Client: What is the target?

Consultant: It is a hemerythrin-like, metal-binding protein from Anaeromyxobacter, possibly a single domain of it.

Target sequence: MRFVDPTQIPELPLPFMNDDHAEEVRLLEALGEALEAHRARTGGLDVVLERLSLLAVHTREHFLREEQVMRESGFPAYPQHKGEHDRVLAEMDGEARAFREGGDPVRLHAYLFETVPAWFVQHIRTMDAMTARFVVSRPGAPGAAAV

Client: Where does this minibinder sit on it?

Starting design: SEEQKRRMVALFRSMLKHMFRDALNKEVSEEKLKAVDRIIDDVLDEYIEPKINSDDVDDAFEEVMRVAFRKAAKETGMSEDDLRDLMRRKRRGQ

Structure prediction before any mutation:
């Protein structure tokens, strides 16, 4: 079973969002593989920590790109969307810290396999979709599609 | 989780209300703005709340957007195209 089924992630009218979402999925899968190997004692903790860092960095950068687009477009619900980004970053930082300090691979696996994928798909289908549709509705926006 | 879904619904409700109020501010009366808020609440109650704990809720968000947009246009006396154009212009008219 995969952490995220790629077919459950809708294509949005902003290409950078689709690219970043696909990369998030790849990094989640790579981290999950490292964590499973570590739990099975066939992979090192250092690989898990490295891939956890890669996921965290990508997530923060993706959120910053979305937030920049929201600010530039004047997206009216920017505080709500950014607030959710801030909540998730804090949550992910907390889970990463708990893993580094306690080394509980079962807890980290549950977060990555259950919590993150459920949030990710729902966030994309609601807040990212609303944002993308708003942004591309600007006159002259590339790839604009009517809602 | 149910807590996650309820938080997402609350944020989605807030986002929808902000988007419509931003577009309609100074275009319609305060009473019409409040009516649009009630339309958004009613549509969410009809389409999301019954499904909050089911796998179907994700599909309902798109329907909510479509229905709320249609009802808001009707409430304000605009075509859907005119409301869509207004939302684009208000954003750029900052």
């Amino acid at each position: 079973m995969r952490f995220v089924d790629p077919t459950q992630i809708p294509e949005l009218p902003l290409p950078f969002m689709n690219d970043d979402h696909a990369e998030e999925v790849r990094l989640l899968e790579a981290l999950g593989e490292a964590l499973e190997a570590h739990r099975a004692r066939t992979g090192g903790l250092d690989v898990v920590l490295e891939r956890l860092s890669l996921l965290a960095v990508h997530t923060r950068e993706h959120f910053l790109r979305e937030e920049q687009v929201m600010r530039e477009s004047g997206f009216p619900a920017y505080p709500q969307h950014k607030g959710e980004h801030d909540r998730v970053l804090a949550e992910m930082d907390g889970e990463a810290r708990a893993f580094r300090e306690g080394g509980d691979p079962v807890r980290l696996h549950a977060y990555l396999f259950e919590t993150v994928p459920a949030w990710f798909v729902q966030h994309i289908r609601t807040m990212d979709a609303m944002t993308a549709r708003f942004v591309v509705s600007r006159p002259g926006a590339p790839g604009a599609a009517a809602v | 989780s149910e807590e996650q879904k309820r938080r997402m619904v609350a944020l989605f409700r807030s986002m929808l209300k902000h988007m419509f109020r931003d577009a309609l501010n100074k275009e319609v009366s305060e009473e019409k703005l409040k009516a649009v808020d009630r339309i958004i609440d009613d549509v969410l109650d009809e389409y999301i709340e019954p499904k909050i704990n089911s796998d179907d809720v994700d599909d309902a968000f798109e329907e909510v957007m479509r229905v709320a947009f249609r009802k808001a246009a009707k409430e304000t006396g605009m075509s859907e195209d005119d409301l869509r154009d207004l939302m684009r212009r208000k954003r750029r008219g900052q």

Consultant: On a helical surface with a nonpolar patch around the target's F75, P76, A77, M127, M130 and F134, bordered by polar residues such as Q80, E84, Q122, R125 and R133. The binder presents helix 1, helix 3 and a loop near its C-terminus. Every structure and outcome here is computed, with no experiment behind it.

Client: Taking the start as the reference, what does M15F with E62I do?

Consultant: The mutant underperforms in silico. In binder helix 1, M15 nestles among the target's F75, A77, Q80, M127 and M130, while E62 in helix 3 forms a salt bridge with R133. A rigid ring may fit poorly, and isoleucine cannot pair with arginine, but the mutant has no reliable pose to check.

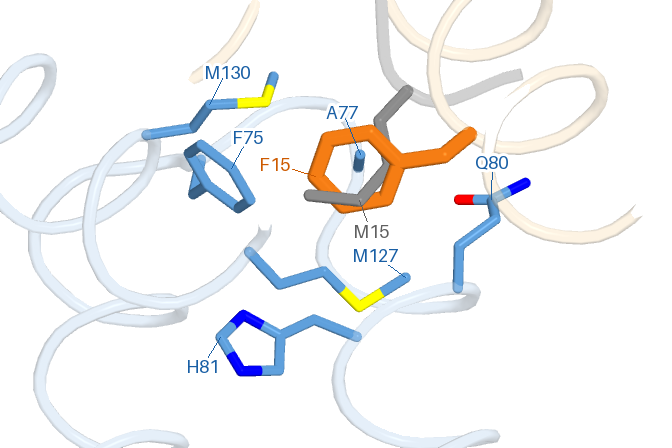
M15F near target F75, A77, Q80, M127 and M130, with the old side chain gray, the new one orange and target residues blue. Only one of the repeated predictions is pictured each time, with dashes for its possible hydrogen bonds; a bond that most other predictions lack is treated as absent in the text.

Client: And R7L with F12Y?

Consultant: That pair is predicted to weaken binding, and its placement is uncertain. Both are in helix 1, where R7 pairs with the target's E84, despite the like charge of R87 nearby, and F12 rests against T126 and M130. Losing the salt bridge or burying a hydroxyl could be responsible.

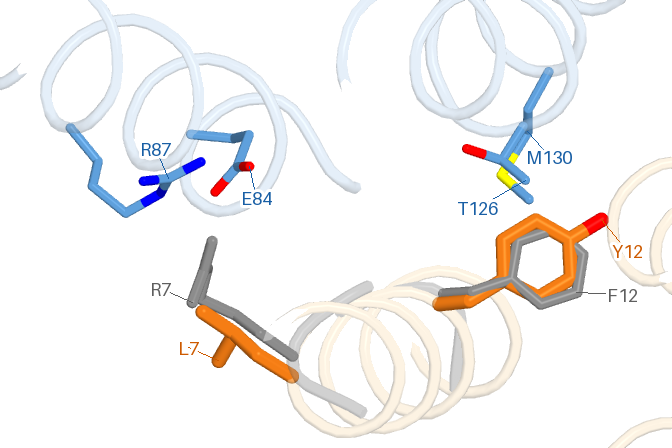
R7L and F12Y, overlaid on the earlier pose, with target E84, R87, T126 and M130.

Client: What about L11I and F12R?

Consultant: They come out behind in the prediction, again without a dependable pose. L11, in helix 1, touches the target's E84 and M127. Isoleucine branches closer to the backbone, and arginine brings charge to F12's largely nonpolar spot. Either might disturb the fit.

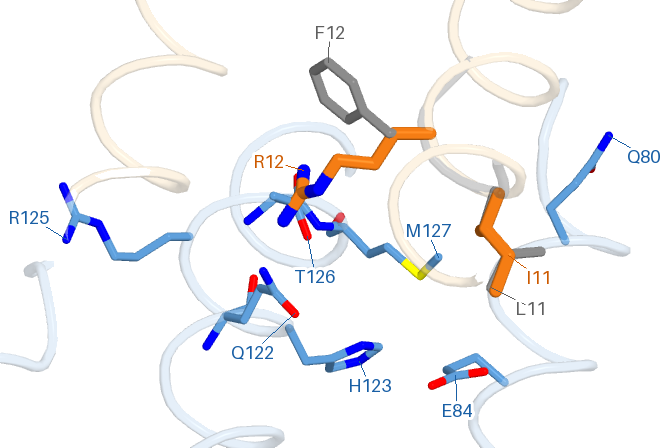
L11I and F12R, overlaid on the earlier pose, with target E84, T126 and M127.

Client: How does M15W fare with H18F?

Consultant: Binding is predicted to weaken, and no clear docking emerges. H18, a helical turn beyond M15, hydrogen-bonds to the target's Q80. Phenylalanine cannot do that, and tryptophan may be too bulky for the methionine's niche.

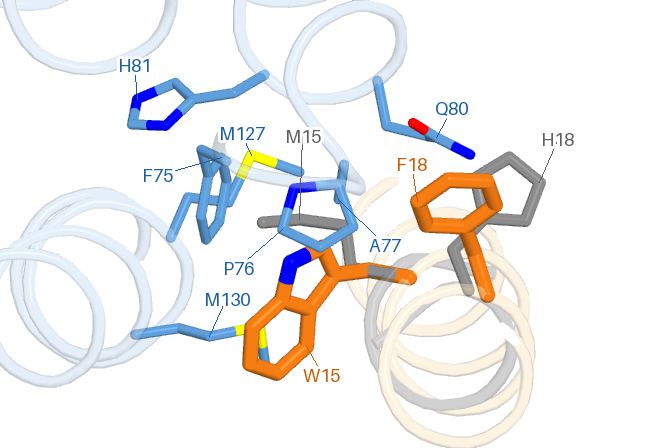
M15W and H18F, overlaid on the earlier pose, with target F75, P76, A77, Q80 and M130.

Client: And M15W with K5A?

Consultant: This mutant also underperforms in silico, with no trustworthy pose. K5 in helix 1 only grazes the target's Q122, so suspicion falls on tryptophan. Every mutant with an aromatic residue at 15 loses its pose, suggesting a need for a slim, flexible chain, though each carries a second substitution.

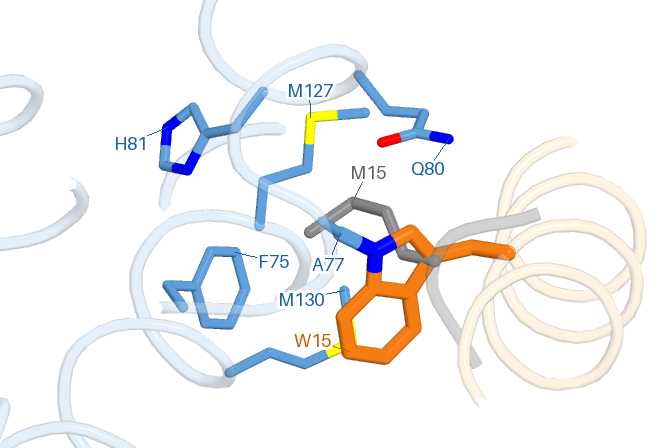
M15W with target F75, A77, Q80, H81, M127 and M130.

Client: What happens with Q4E and R66K?

Consultant: The prediction is about level with the reference. Q4 in helix 1 brushes the target's T115, A118 and W119, whereas E4 brushes Q122. Position 66 in helix 3 makes no lasting contact either way. The binder's L11 loses touch with E84, at no evident net cost.

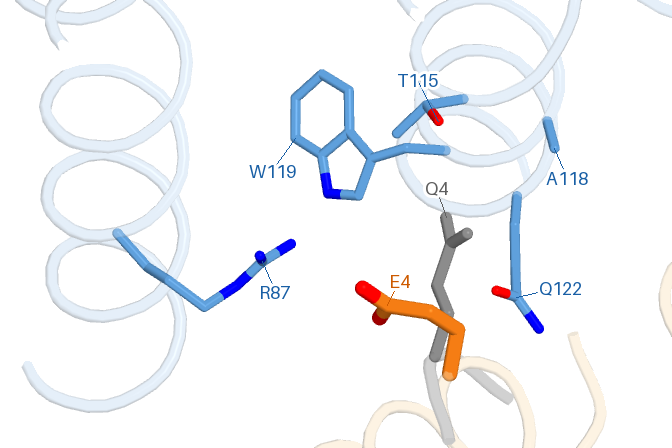
Q4E with target T115, A118, W119 and Q122.

Client: And D59N with R89A?

Consultant: Together they are predicted to strengthen binding, and this mutant becomes the reference. In helix 3, D59's salt bridge with the target's R125 becomes a hydrogen bond. In the loop, R89 had no stable contact, but A89 lies against F134 and R138, and its backbone hydrogen-bonds to S137. The binder's M19 leaves M130. Removing a long, positive side chain near R138 plausibly lets the loop settle, though neither substitution is tested alone.

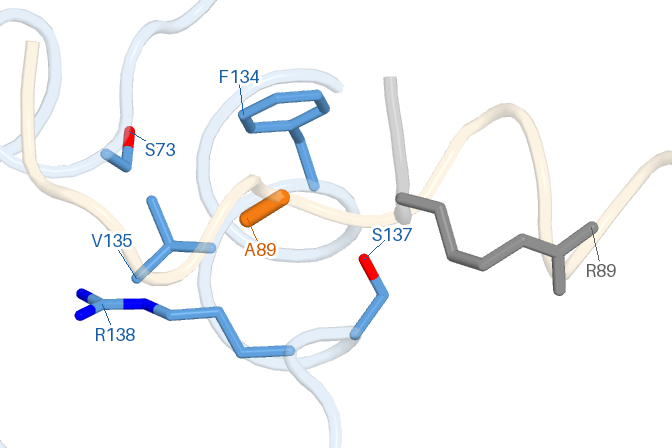
R89A, with the old binder overlaid on the new pose, beside target F134, S137 and R138.

Client: What do R13V and Y47F do?

Consultant: They come out behind in the prediction. These positions, in helices 1 and 2, have no persistent target contact before or after. The binder's M19 regains M130 and R91 meets F134, but A89 loses F134 and its hydrogen bond to S137. The effect seems indirect, and the contacts do not reveal its cause.

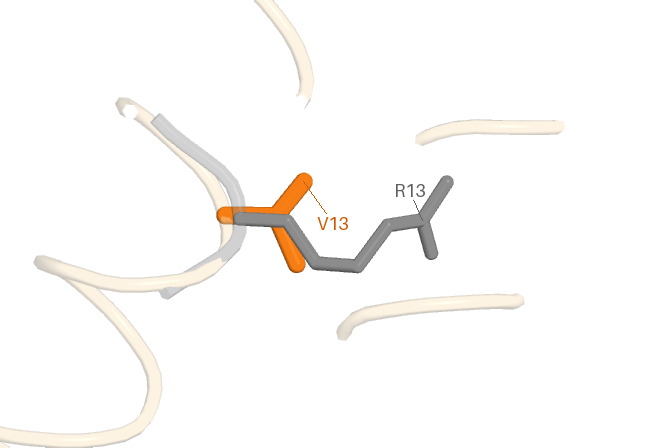
R13V, with no target residue close enough to draw.

Client: How about H18I with V57A?

Consultant: This mutant outperforms the reference in silico by a wide margin and replaces it. H18 was hydrogen-bonding to the target's Q80 and the backbone of P76, while I18 makes nonpolar contact with P76, A77 and Q80. Position 57 in helix 3 skims Q122 either way. The binder's F61 now reaches Q122, and A89 gains a backbone-to-backbone hydrogen bond with F134. Isoleucine probably suits the proline and alanine surface, although V57A may contribute. Since histidine's hydrogen bonds prove dispensable here, the earlier H18F result may owe more to ring shape or to M15W.

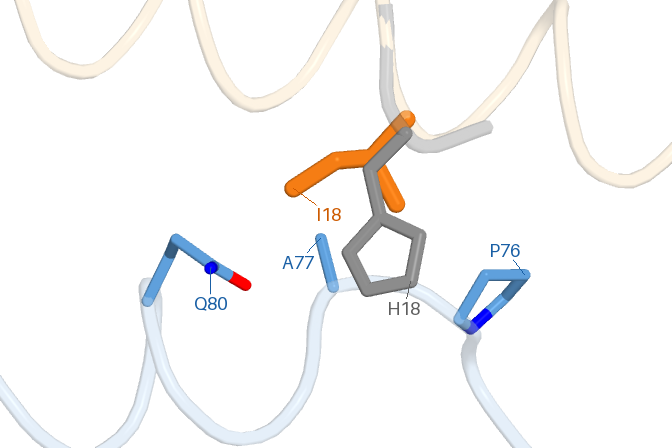
H18I with target P76, A77 and Q80.

Client: And M65E alone?

Consultant: It comes out ahead in the prediction and is the new reference. M65 in helix 3 lies against the target's M130. Glutamate keeps that contact and adds a salt bridge with R133. Its carbon stem and charged tip seem to suit this boundary between nonpolar and basic surface.

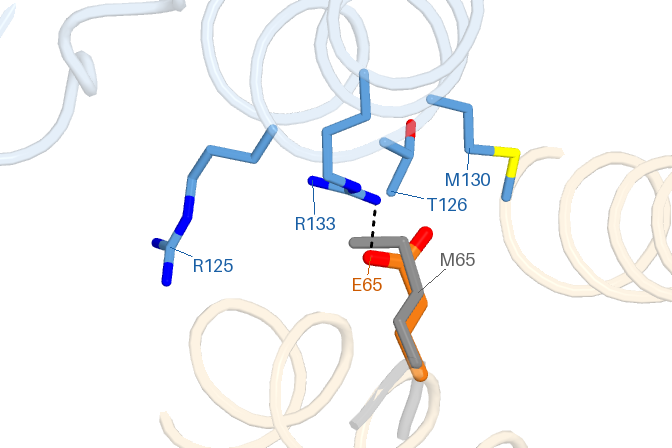
M65E with target R125, T126, M130 and R133.

Client: What does D22H do?

Consultant: It is predicted to weaken binding. Both side chains touch the target's P76 from helix 1, but the binder's A89 loses its packing and backbone hydrogen bond with F134. The larger ring, or the missing negative charge, may unsettle that loop.

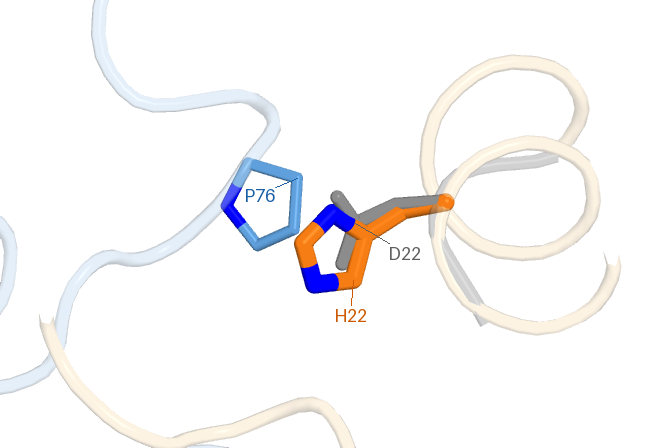
D22H beside target P76.

Client: And D58S with R88K?

Consultant: The pair underperforms in silico. D58 in helix 3 touches the target's Q122 and hydrogen-bonds through its backbone to R125, while S58 engages R125 without Q122. In the loop, R88 only skirts the stretch from R133 to P139, whereas K88 rests on S137. A89 picks up R138 but loses its backbone bond to F134, which may matter more.

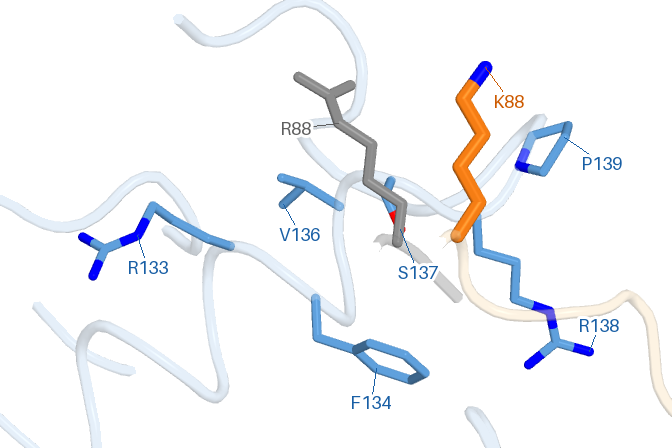
R88K with target R133, F134, S137 and R138.

Client: What about N25K and M78L?

Consultant: Predicted binding is essentially unchanged, so the reference stays. Neither position, in helix 1 and a loop respectively, holds onto the target before or after. The binder's D58 gains a hydrogen bond to Q122 without evident benefit.

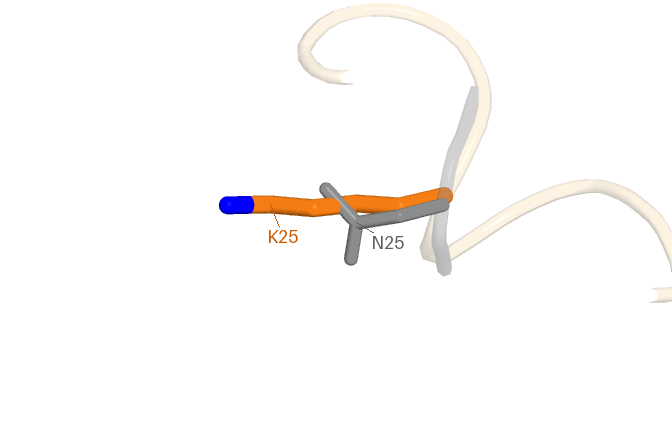
N25K, with no target residue near enough to show.

Client: And N59D with F69T?

Consultant: They tie with the reference in the prediction and are not kept. D59 restores the salt bridge with the target's R125, and position 69 in helix 3 stays out of steady contact. Either partner seems to satisfy R125, hinting that R89A drove the earlier gain.

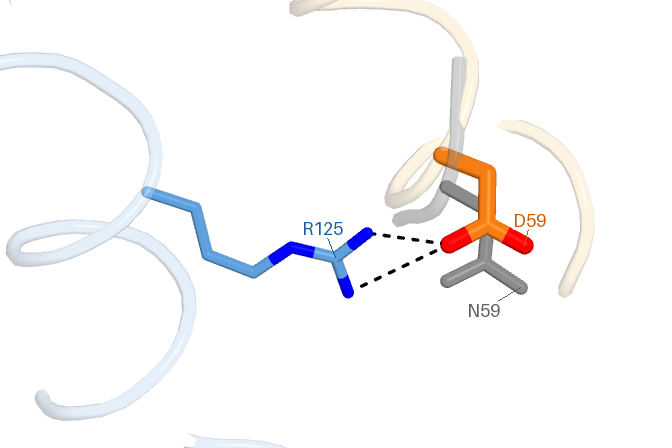
N59D beside target R125.

Client: How do L16I and D22W fare?

Consultant: This mutant comes out behind in the prediction. In helix 1, L16 sits against the target's M130, which I16 scarcely reaches. W22 keeps P76 and adds F134, but the pose shifts, and A89 loses its packing and backbone bond with F134. As with D22H, a ring replacing the aspartate may disturb the loop, though L16I could share the blame.

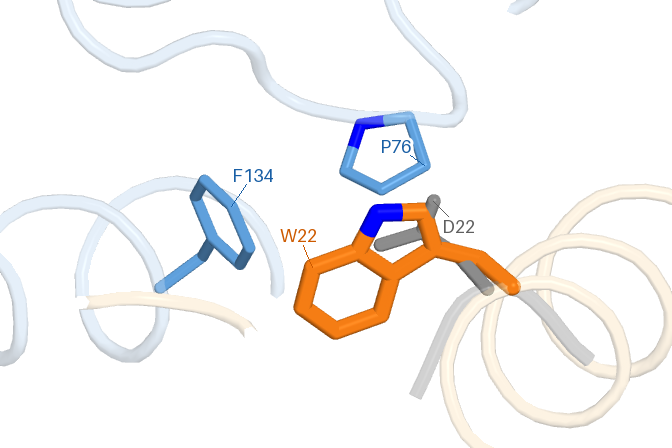
D22W with target P76 and F134.

Client: Which design is best overall?

Consultant: The one carrying H18I, V57A, D59N, M65E and R89A. It far outperforms the start in silico, with a confidently predicted interface.

Final design: SEEQKRRMVALFRSMLKIMFRDALNKEVSEEKLKAVDRIIDDVLDEYIEPKINSDDADNAFEEVERVAFRKAAKETGMSEDDLRDLMRAKRRGQ

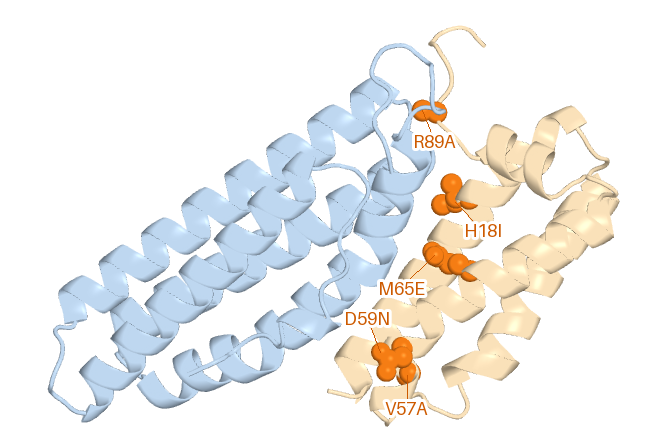
The final complex, with the target pale blue, the binder pale orange and side chains that differ from the start as orange spheres.

Client: So what does this target want from a binder?

Consultant: The predictions favor a nonpolar face on binder helix 1: L11, F12, M15, L16, I18 and M19 covering the target's patch from F75 and P76 to M127 and M130, with R7 pairing with E84. From helix 3, they favor F61 against Q122 and T126, acidic or hydrogen-bonding partners for R125 at 58, 59 and 62, and glutamate at 65 for R133. In the loop, they favor a small residue at 89, its backbone bonded to F134.

They disfavor rings in place of D22 and changes that pull A89 away from F134. Aromatics at 15 and more polar residues at 12 also look best avoided, though that evidence comes only from paired substitutions.